# A nanobody against a Massilia DUF4926 protein

## The starting interface

The starting design is a nanobody that meets its target, a DUF4926 domain-containing protein from Massilia sp. CF038, with all three CDR loops and some framework.

Target sequence: MVDPKIKLYDAVRIKGLSQPHVFESDCFNMRQPRVGDVAYVIEIYEGPPGYELECSGENGITEWLLAFSPEEVELEKVAGSANG

Starting nanobody: QVQLQESGGGLVQPGGSLRLSCAASGTGYIIYHMGWYRQAPGKERELVASIYGAGLTSYAESVEGRFTISRDNVKNTLYLQMNSLKPEDTAMYYCRDGLTKSWGQGTQVTVSS

Computed backbone of the complex, before any changes:
């Protein structure tokens, strides 16, 4: 279900998004996620399985903070500087 | 399957308070990333309050300082404490799970003098 190689606080890149919902802005969601965004794993859920991801822009302002089921999102772990 | 059931709505005078509940059921289901939405007649549904996995919260400007979202993971229940209610708060209120995208059936809140 969730990718076992992805751990809390990893940086991940969104490679695919299957079904975006109607966007609802709030203080942590200024825009919808986009393919290519780099986000951090804030939570990994088990019941049911899923991810909570946070994407921040320049200056550290949160662009979005959203939950995704594993089916909604294709993620690529962003390796450290040694293997990106 | 997650199932969400709201309760606690009703008729209240301006300045009054109500506490909404959203009971979640389903084997192994845990609420984490949840929101309260509302829809008044003739208006689009709007997000009122959110609670995120780590417990951060956010609120629409129109309710900030008056409404408080919370959850109880032992009871698997989401709450919305609504204080200082105004006629503008009259709406059907829904809870929603941001992970499963499931909606509750709604509970009516009517603020009228």
């Amino acid at each position: 279900m969730v990718d076992p190689k992805i751990k809390l606080y990893d940086a991940v890149r969104i490679k695919g998004l299957s079904q975006p919902h109607v966007f609802e802005s709030d203080c942590f969601n200024m825009r919808q996620p986009r393919v290519g965004d780099v986000a951090y794993v804030i939570e990994i859920y088990e019941g049911p399985p899923g991810y909570e991801l946070e994407c921040s822009g320049e200056n550290g302002i949160t662009e979005w903070l959203l939950a995704f089921s594993p089916e909604e999102v294709e993620l690529e772990k962003v390796a450290g500087s040694a293997n990106g | 399957q997650v199932q969400l059931q709201e309760s606690g709505g009703g008729l209240v005078q301006p300045g009054g308070s109500l506490r909404l509940s959203c009971a979640a059921s389903g084997t192994g289901y845990i609420i984490y990333h949840m929101g309260w939405y509302r829809q008044a007649p003739g208006k689009e549904r709007e997000l009122v309050a959110s609670i995120y996995g780590a417990g951060l919260t956010s609120y629409a400007e129109s309710v900030e300082g008056r409404f408080t979202i919370s959850r109880d993971n032992v009871k698997n229940t989401l709450y919305l404490q609504m204080n200082s209610l105004k006629p503008e708060d009259t709406a059907m209120y829904y809870c929603r799970d941001g992970l499963t995208k499931s909606w509750g059936q709604g509970t009516q809140v009517t603020v009228s003098s």

Numbering runs sequentially along each chain, without an antibody scheme. CDR1 and CDR3 lie against the target's Tyr45, Pro48 and Ala67, while CDR2 reaches its Asp26, Phe28 and Glu52.

All structures and binding outcomes here are computed, and none has been tested experimentally. Each mutant changes the nanobody and is compared with the baseline, the best design so far.

## Across the CDR loops

What happens with leucine in place of Tyr32, valine in place of Tyr52, glutamate in place of Gly53 and methionine in place of Leu99?

Result: The mutant is predicted to bind far worse, with no reliable pose. The original residues touch the target's Tyr45, Asp26, Glu52 and Pro48, among others, and no single change can be blamed.

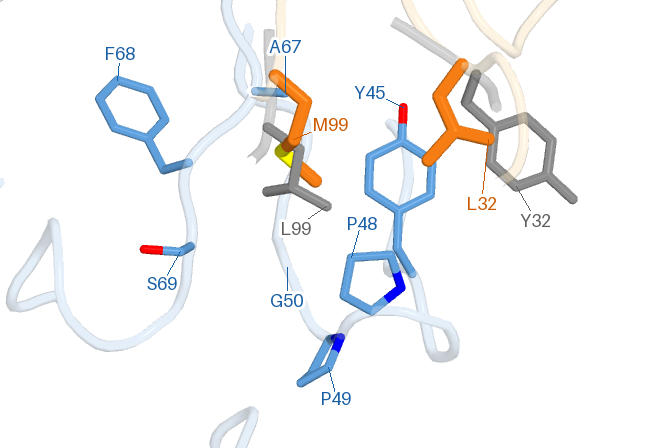
Methionine in place of Leu99 and leucine in place of Tyr32 near target Tyr45 and Pro48, with old side chains gray, new ones orange and target residues blue. Dashes in these pictures mark polar contacts in a single prediction; the text goes by what most predictions agree on, which may be fewer bonds.

How about tryptophan in place of Tyr32, lysine in place of Ser58, isoleucine in place of Thr100 and arginine in place of Lys101?

Result: This mutant comes out ahead in the prediction and becomes the baseline. Trp32 still rests on target Tyr45, and Ile100 on target Pro48. Arg101 keeps the salt bridge to target Glu72 and adds a hydrogen bond to the target's Ala67 backbone. Positions 52 and 58 lose their hydrogen bonds to target Asp26. Arginine's extra bond may help, but no change is isolated.

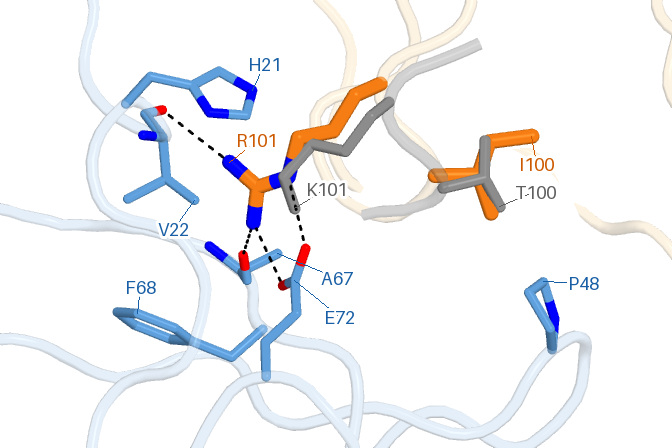
Arginine in place of Lys101 and isoleucine in place of Thr100, with target Pro48, Ala67 and Glu72.

## Around CDR2

What follows from tryptophan in place of Tyr52 and serine in place of Lys58?

Result: The pair is predicted to be harmful. Trp52 reaches target Phe28 and the Leu65 backbone, and Ser58 still touches that phenylalanine. However, the binder's His33 loses its hydrogen bond to target Glu52, so the larger ring may disturb its neighbours.

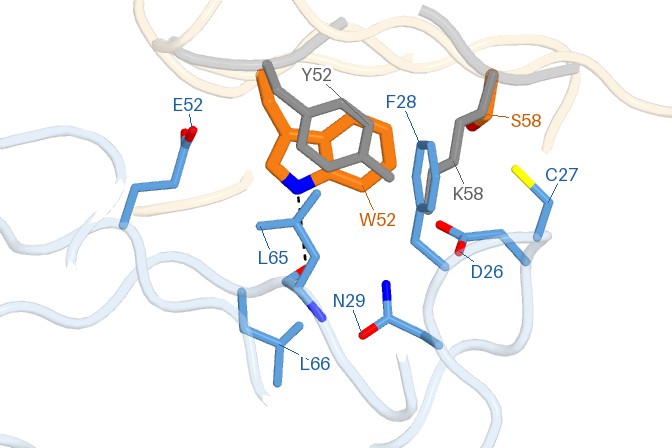
Tryptophan in place of Tyr52 and serine in place of Lys58, with target Phe28, Glu52 and Leu65.

What does isoleucine in place of Tyr59 do?

Result: It is predicted to be helpful and joins the baseline. Either side chain only grazes target Phe28, and the binder's Arg96 loses a salt bridge to target Glu24, so the contacts do not explain the gain.

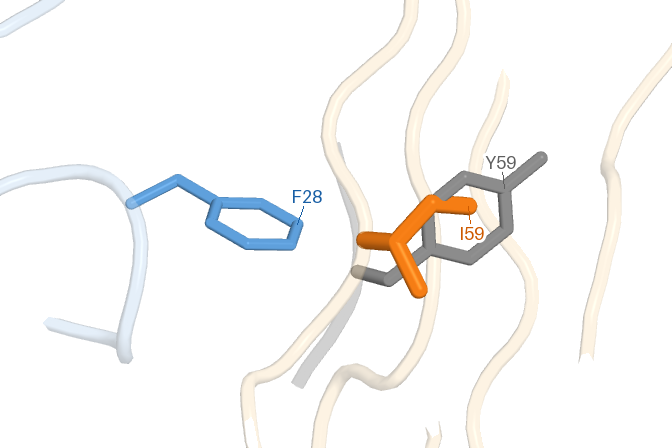
Isoleucine in place of Tyr59, with target Phe28.

## The loops around target Tyr45

How does the design fare with isoleucine in place of Ser50, leucine in place of Gly53, serine in place of Lys58 and phenylalanine in place of Leu99?

Result: It falls far behind in the prediction and has no dependable pose. In the baseline, Gly53's backbone hydrogen-bonds to target Tyr45 and Glu52. A side chain might crowd that approach, though the other changes could contribute.

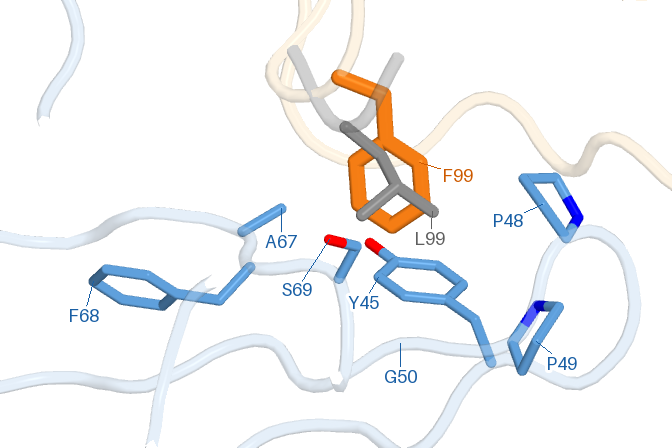
Phenylalanine in place of Leu99, with target Tyr45, Pro48 and Phe68.

What about histidine in place of Ile30 and valine in place of Gly98?

Result: Predicted binding is worse. His30 keeps the backbone hydrogen bond to target Gly47, and Val98, like glycine, hardly meets target Ala67. The binder's Gly53 loses its bond to target Glu52, a possible cause.

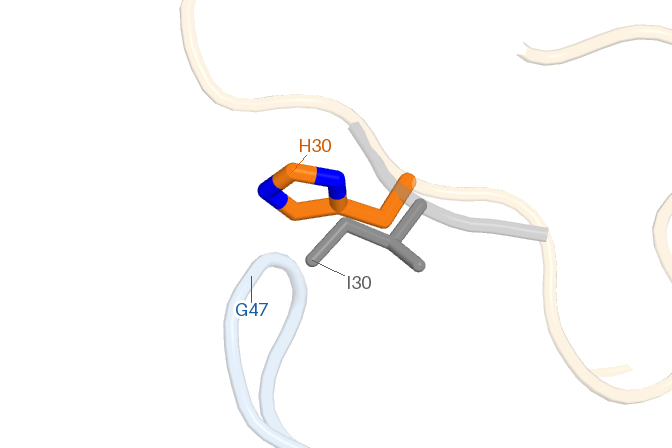
Histidine in place of Ile30, with target Gly47.

What is the effect of aspartate in place of Gly53?

Result: This change is predicted to be very harmful. The backbone bonds to target Tyr45 and Glu52 disappear, and the new carboxylate sits against target Glu43. Repulsion between like charges probably adds to the cost of fitting a side chain here.

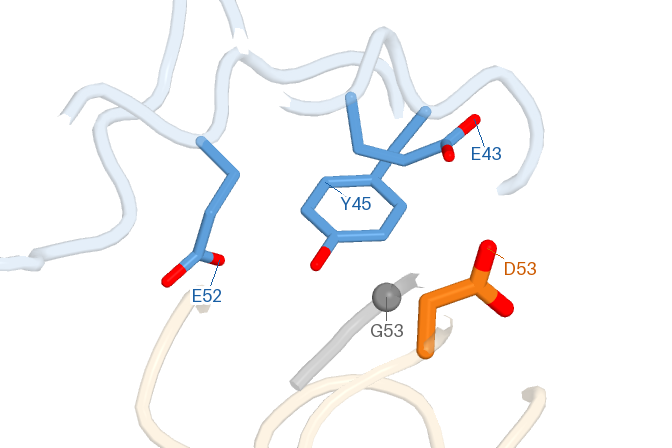
Aspartate in place of Gly53, with target Glu43, Tyr45 and Glu52.

And valine in place of Leu99?

Result: The mutant is predicted to bind much worse. Leucine fills a largely nonpolar patch on the target. The shorter valine keeps target Tyr45, Ala67 and Ser69 but misses Pro48, Gly50 and Phe68, suggesting that reach matters.

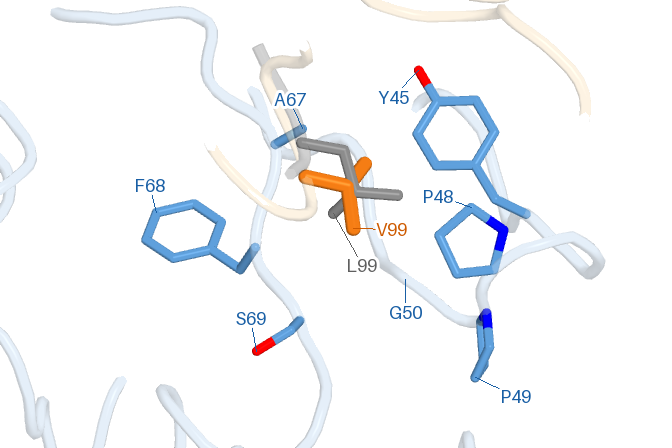
Valine in place of Leu99, with target Tyr45, Pro48, Gly50 and Phe68.

## Near target Glu52 and Leu65

What comes of tyrosine in place of His33 and asparagine in place of Ser50?

Result: The mutant is predicted to bind better, and both changes enter the baseline. Tyr33 trades histidine's hydrogen bond to target Glu52 for one to the target's Leu65 backbone, and adds packing on that leucine. Asn50 touches target Phe28, as serine does. The binder's Trp32 gains a bond to the target's Glu46 backbone, and its Arg101 one to target His21. The longer aromatic side chain plausibly helps, though the changes come together.

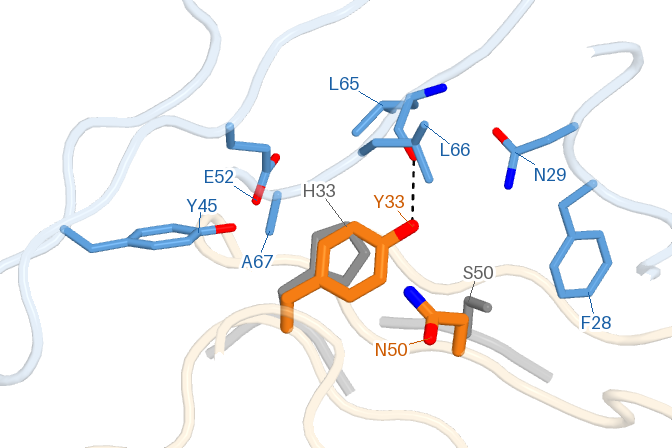
Tyrosine in place of His33 and asparagine in place of Ser50, with target Phe28, Glu52 and Leu65.

How do phenylalanine in place of Tyr29 and arginine in place of Gly53 perform?

Result: They come out far behind in the prediction, without a trustworthy pose. Phenylalanine keeps the ring that Tyr29 lays on target Pro48, so the bulky arginine seems the likelier cause, despite the acidic target residues nearby.

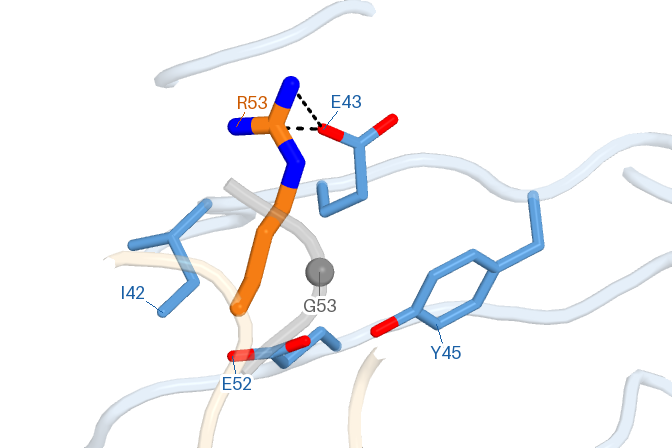
Arginine in place of Gly53, with target Glu43, Tyr45 and Glu52.

What happens with arginine in place of Tyr33, serine in place of Gly53, alanine in place of Ile59 and arginine in place of Leu99?

Result: Predicted binding is far worse, and no convincing pose emerges. A charge at position 99 may suit the nonpolar patch around target Pro48 and Phe68 poorly, but its effect cannot be separated from the rest.

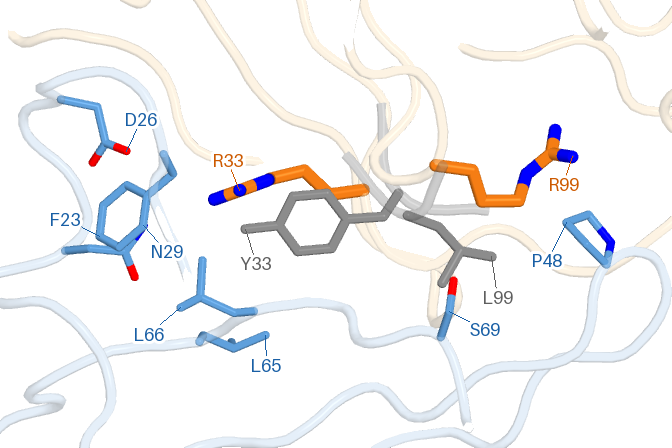
Arginine in place of both Leu99 and Tyr33, laid onto the baseline's pose, with target Pro48, Leu65 and Leu66.

What does methionine in place of Gly53 do?

Result: It is predicted to be harmful. Met53 keeps the backbone bond to target Glu52 and lies against target Glu43 and Tyr45, but the binder's Trp32 loses contact with that Glu43. Even an uncharged, flexible side chain appears to compete for space.

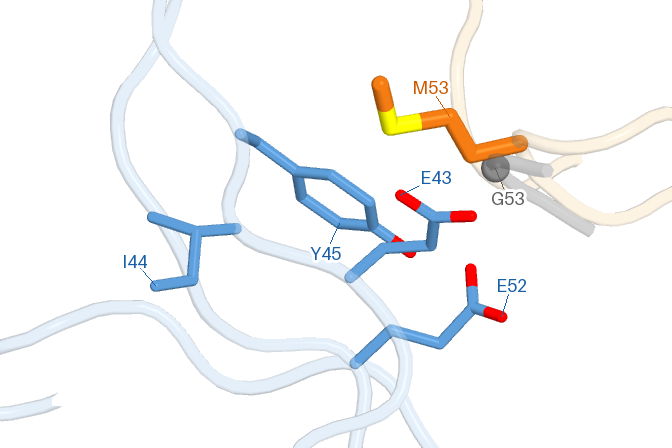
Methionine in place of Gly53, with target Glu43, Tyr45 and Glu52.

How does arginine in place of Tyr33 fare alone?

Result: It comes out behind in the prediction. Arg33 forms a salt bridge to target Glu52 and keeps the bond to the Leu65 backbone, but gives up packing on target Leu65, Leu66 and Ala67. The binder's Trp32 and Gly53 also lose their bonds to target Glu46 and Glu52, respectively. The charge pair apparently cannot repay these losses.

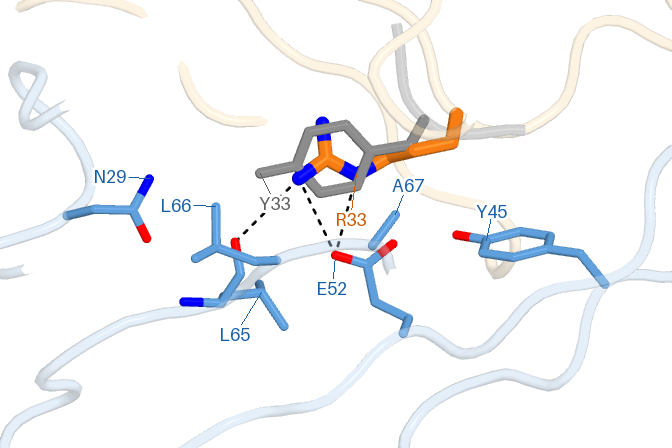
Arginine in place of Tyr33, with target Glu52, Leu65, Leu66 and Ala67.

## Around CDR3

What about valine in place of Ile30 and serine in place of Arg101?

Result: This mutant is predicted to bind worse. Val30 preserves the backbone bond to target Gly47, whereas the short, neutral Ser101 loses arginine's links to target His21, Ala67 and Glu72. That loss is the likelier cause.

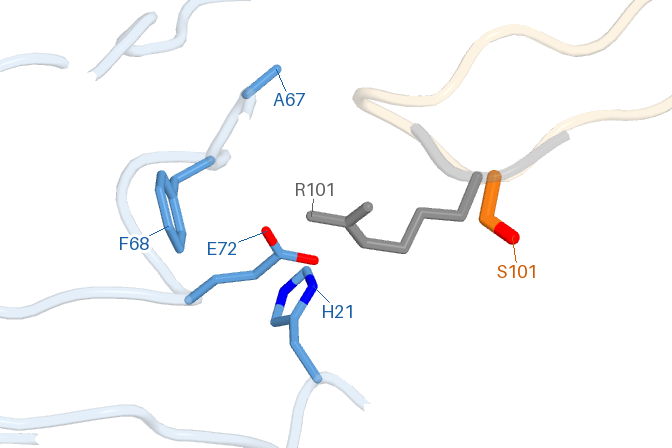
Serine in place of Arg101, with target His21, Ala67 and Glu72.

What follows from phenylalanine in place of Tyr52 and alanine in place of Leu99?

Result: Together they are predicted to be very harmful, leaving the pose uncertain. Phenylalanine retains the ring that meets target Glu52 and Leu65. Alanine is shorter even than valine, which points to position 99 without proving it.

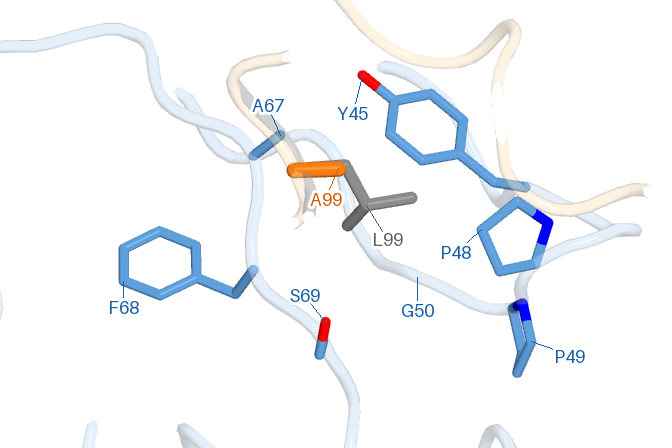
Alanine in place of Leu99, laid onto the baseline's pose, with target Tyr45, Pro48 and Phe68.

How about threonine in place of Leu99?

Result: Binding is predicted to worsen. Thr99 gains a backbone hydrogen bond to target Ser69, but of leucine's packing partners it keeps only Tyr45. Like valine, it seems too short for the patch.

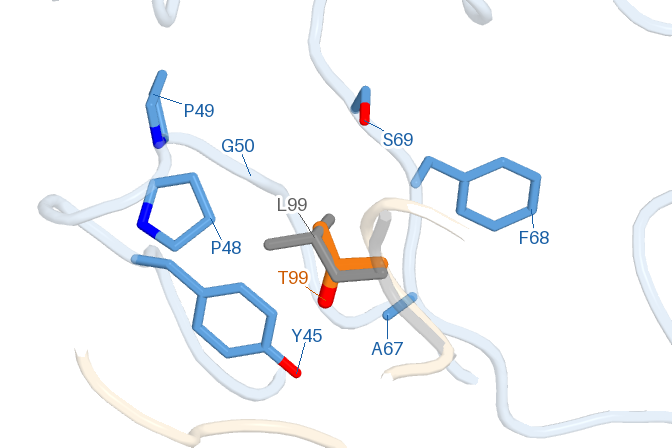
Threonine in place of Leu99, with target Tyr45, Pro48 and Ser69.

And tyrosine in place of Leu99?

Result: The change is predicted to be harmless but no real gain, so leucine stays. Tyr99 covers the same target residues and hydrogen-bonds to the target's Pro49 backbone. Losses elsewhere may offset this: the binder's Tyr29 leaves target Pro48, and its Arg101 no longer bonds to target Ala67.

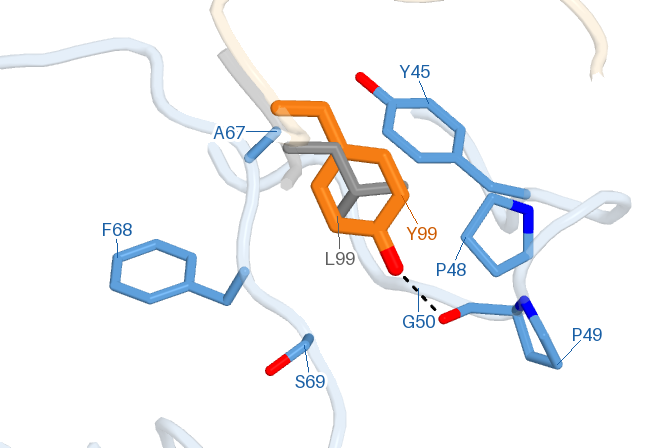
Tyrosine in place of Leu99, with target Tyr45, Pro48, Pro49 and Phe68.

## What the target wants

The best design carries Trp32, Tyr33, Asn50, Lys58, Ile59, Ile100 and Arg101. It is predicted to bind far better than the start, with moderate confidence in the modelled interface.

Final nanobody: QVQLQESGGGLVQPGGSLRLSCAASGTGYIIWYMGWYRQAPGKERELVANIYGAGLTKIAESVEGRFTISRDNVKNTLYLQMNSLKPEDTAMYYCRDGLIRSWGQGTQVTVSS

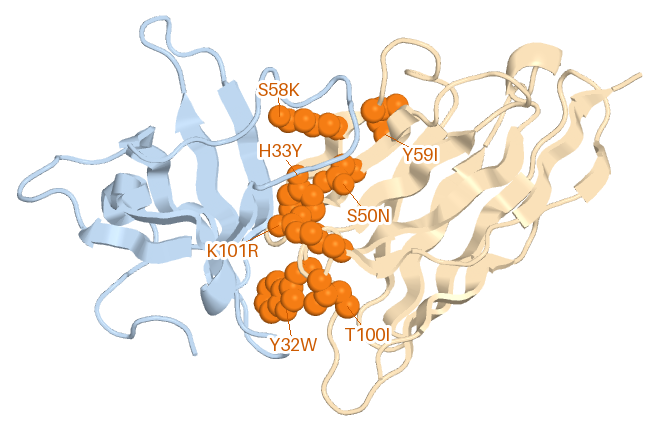
The whole final complex, with the target pale blue, the binder pale orange and side chains that differ from the start as orange spheres.

The predictions favor leucine or tyrosine at binder position 99, long enough to span target Tyr45, Pro48, Ala67 and Phe68. At 53 they favor glycine, whose backbone bonds to target Glu52.

They also favor aromatic residues in CDR1, with Trp32 on target Tyr45 and Tyr33 along target Leu65 to Ala67, and a long, positive side chain at 101 to reach target Glu72. Support for Trp32 and Arg101 comes only from combined changes, as it does for Asn50 and Lys58 on target Phe28. Isoleucine is preferred at 59, for unclear reasons.

In the binder, the predictions argue against short side chains at 99, arginine at 33, and added side chains at 53, especially an acidic one beside target Glu43.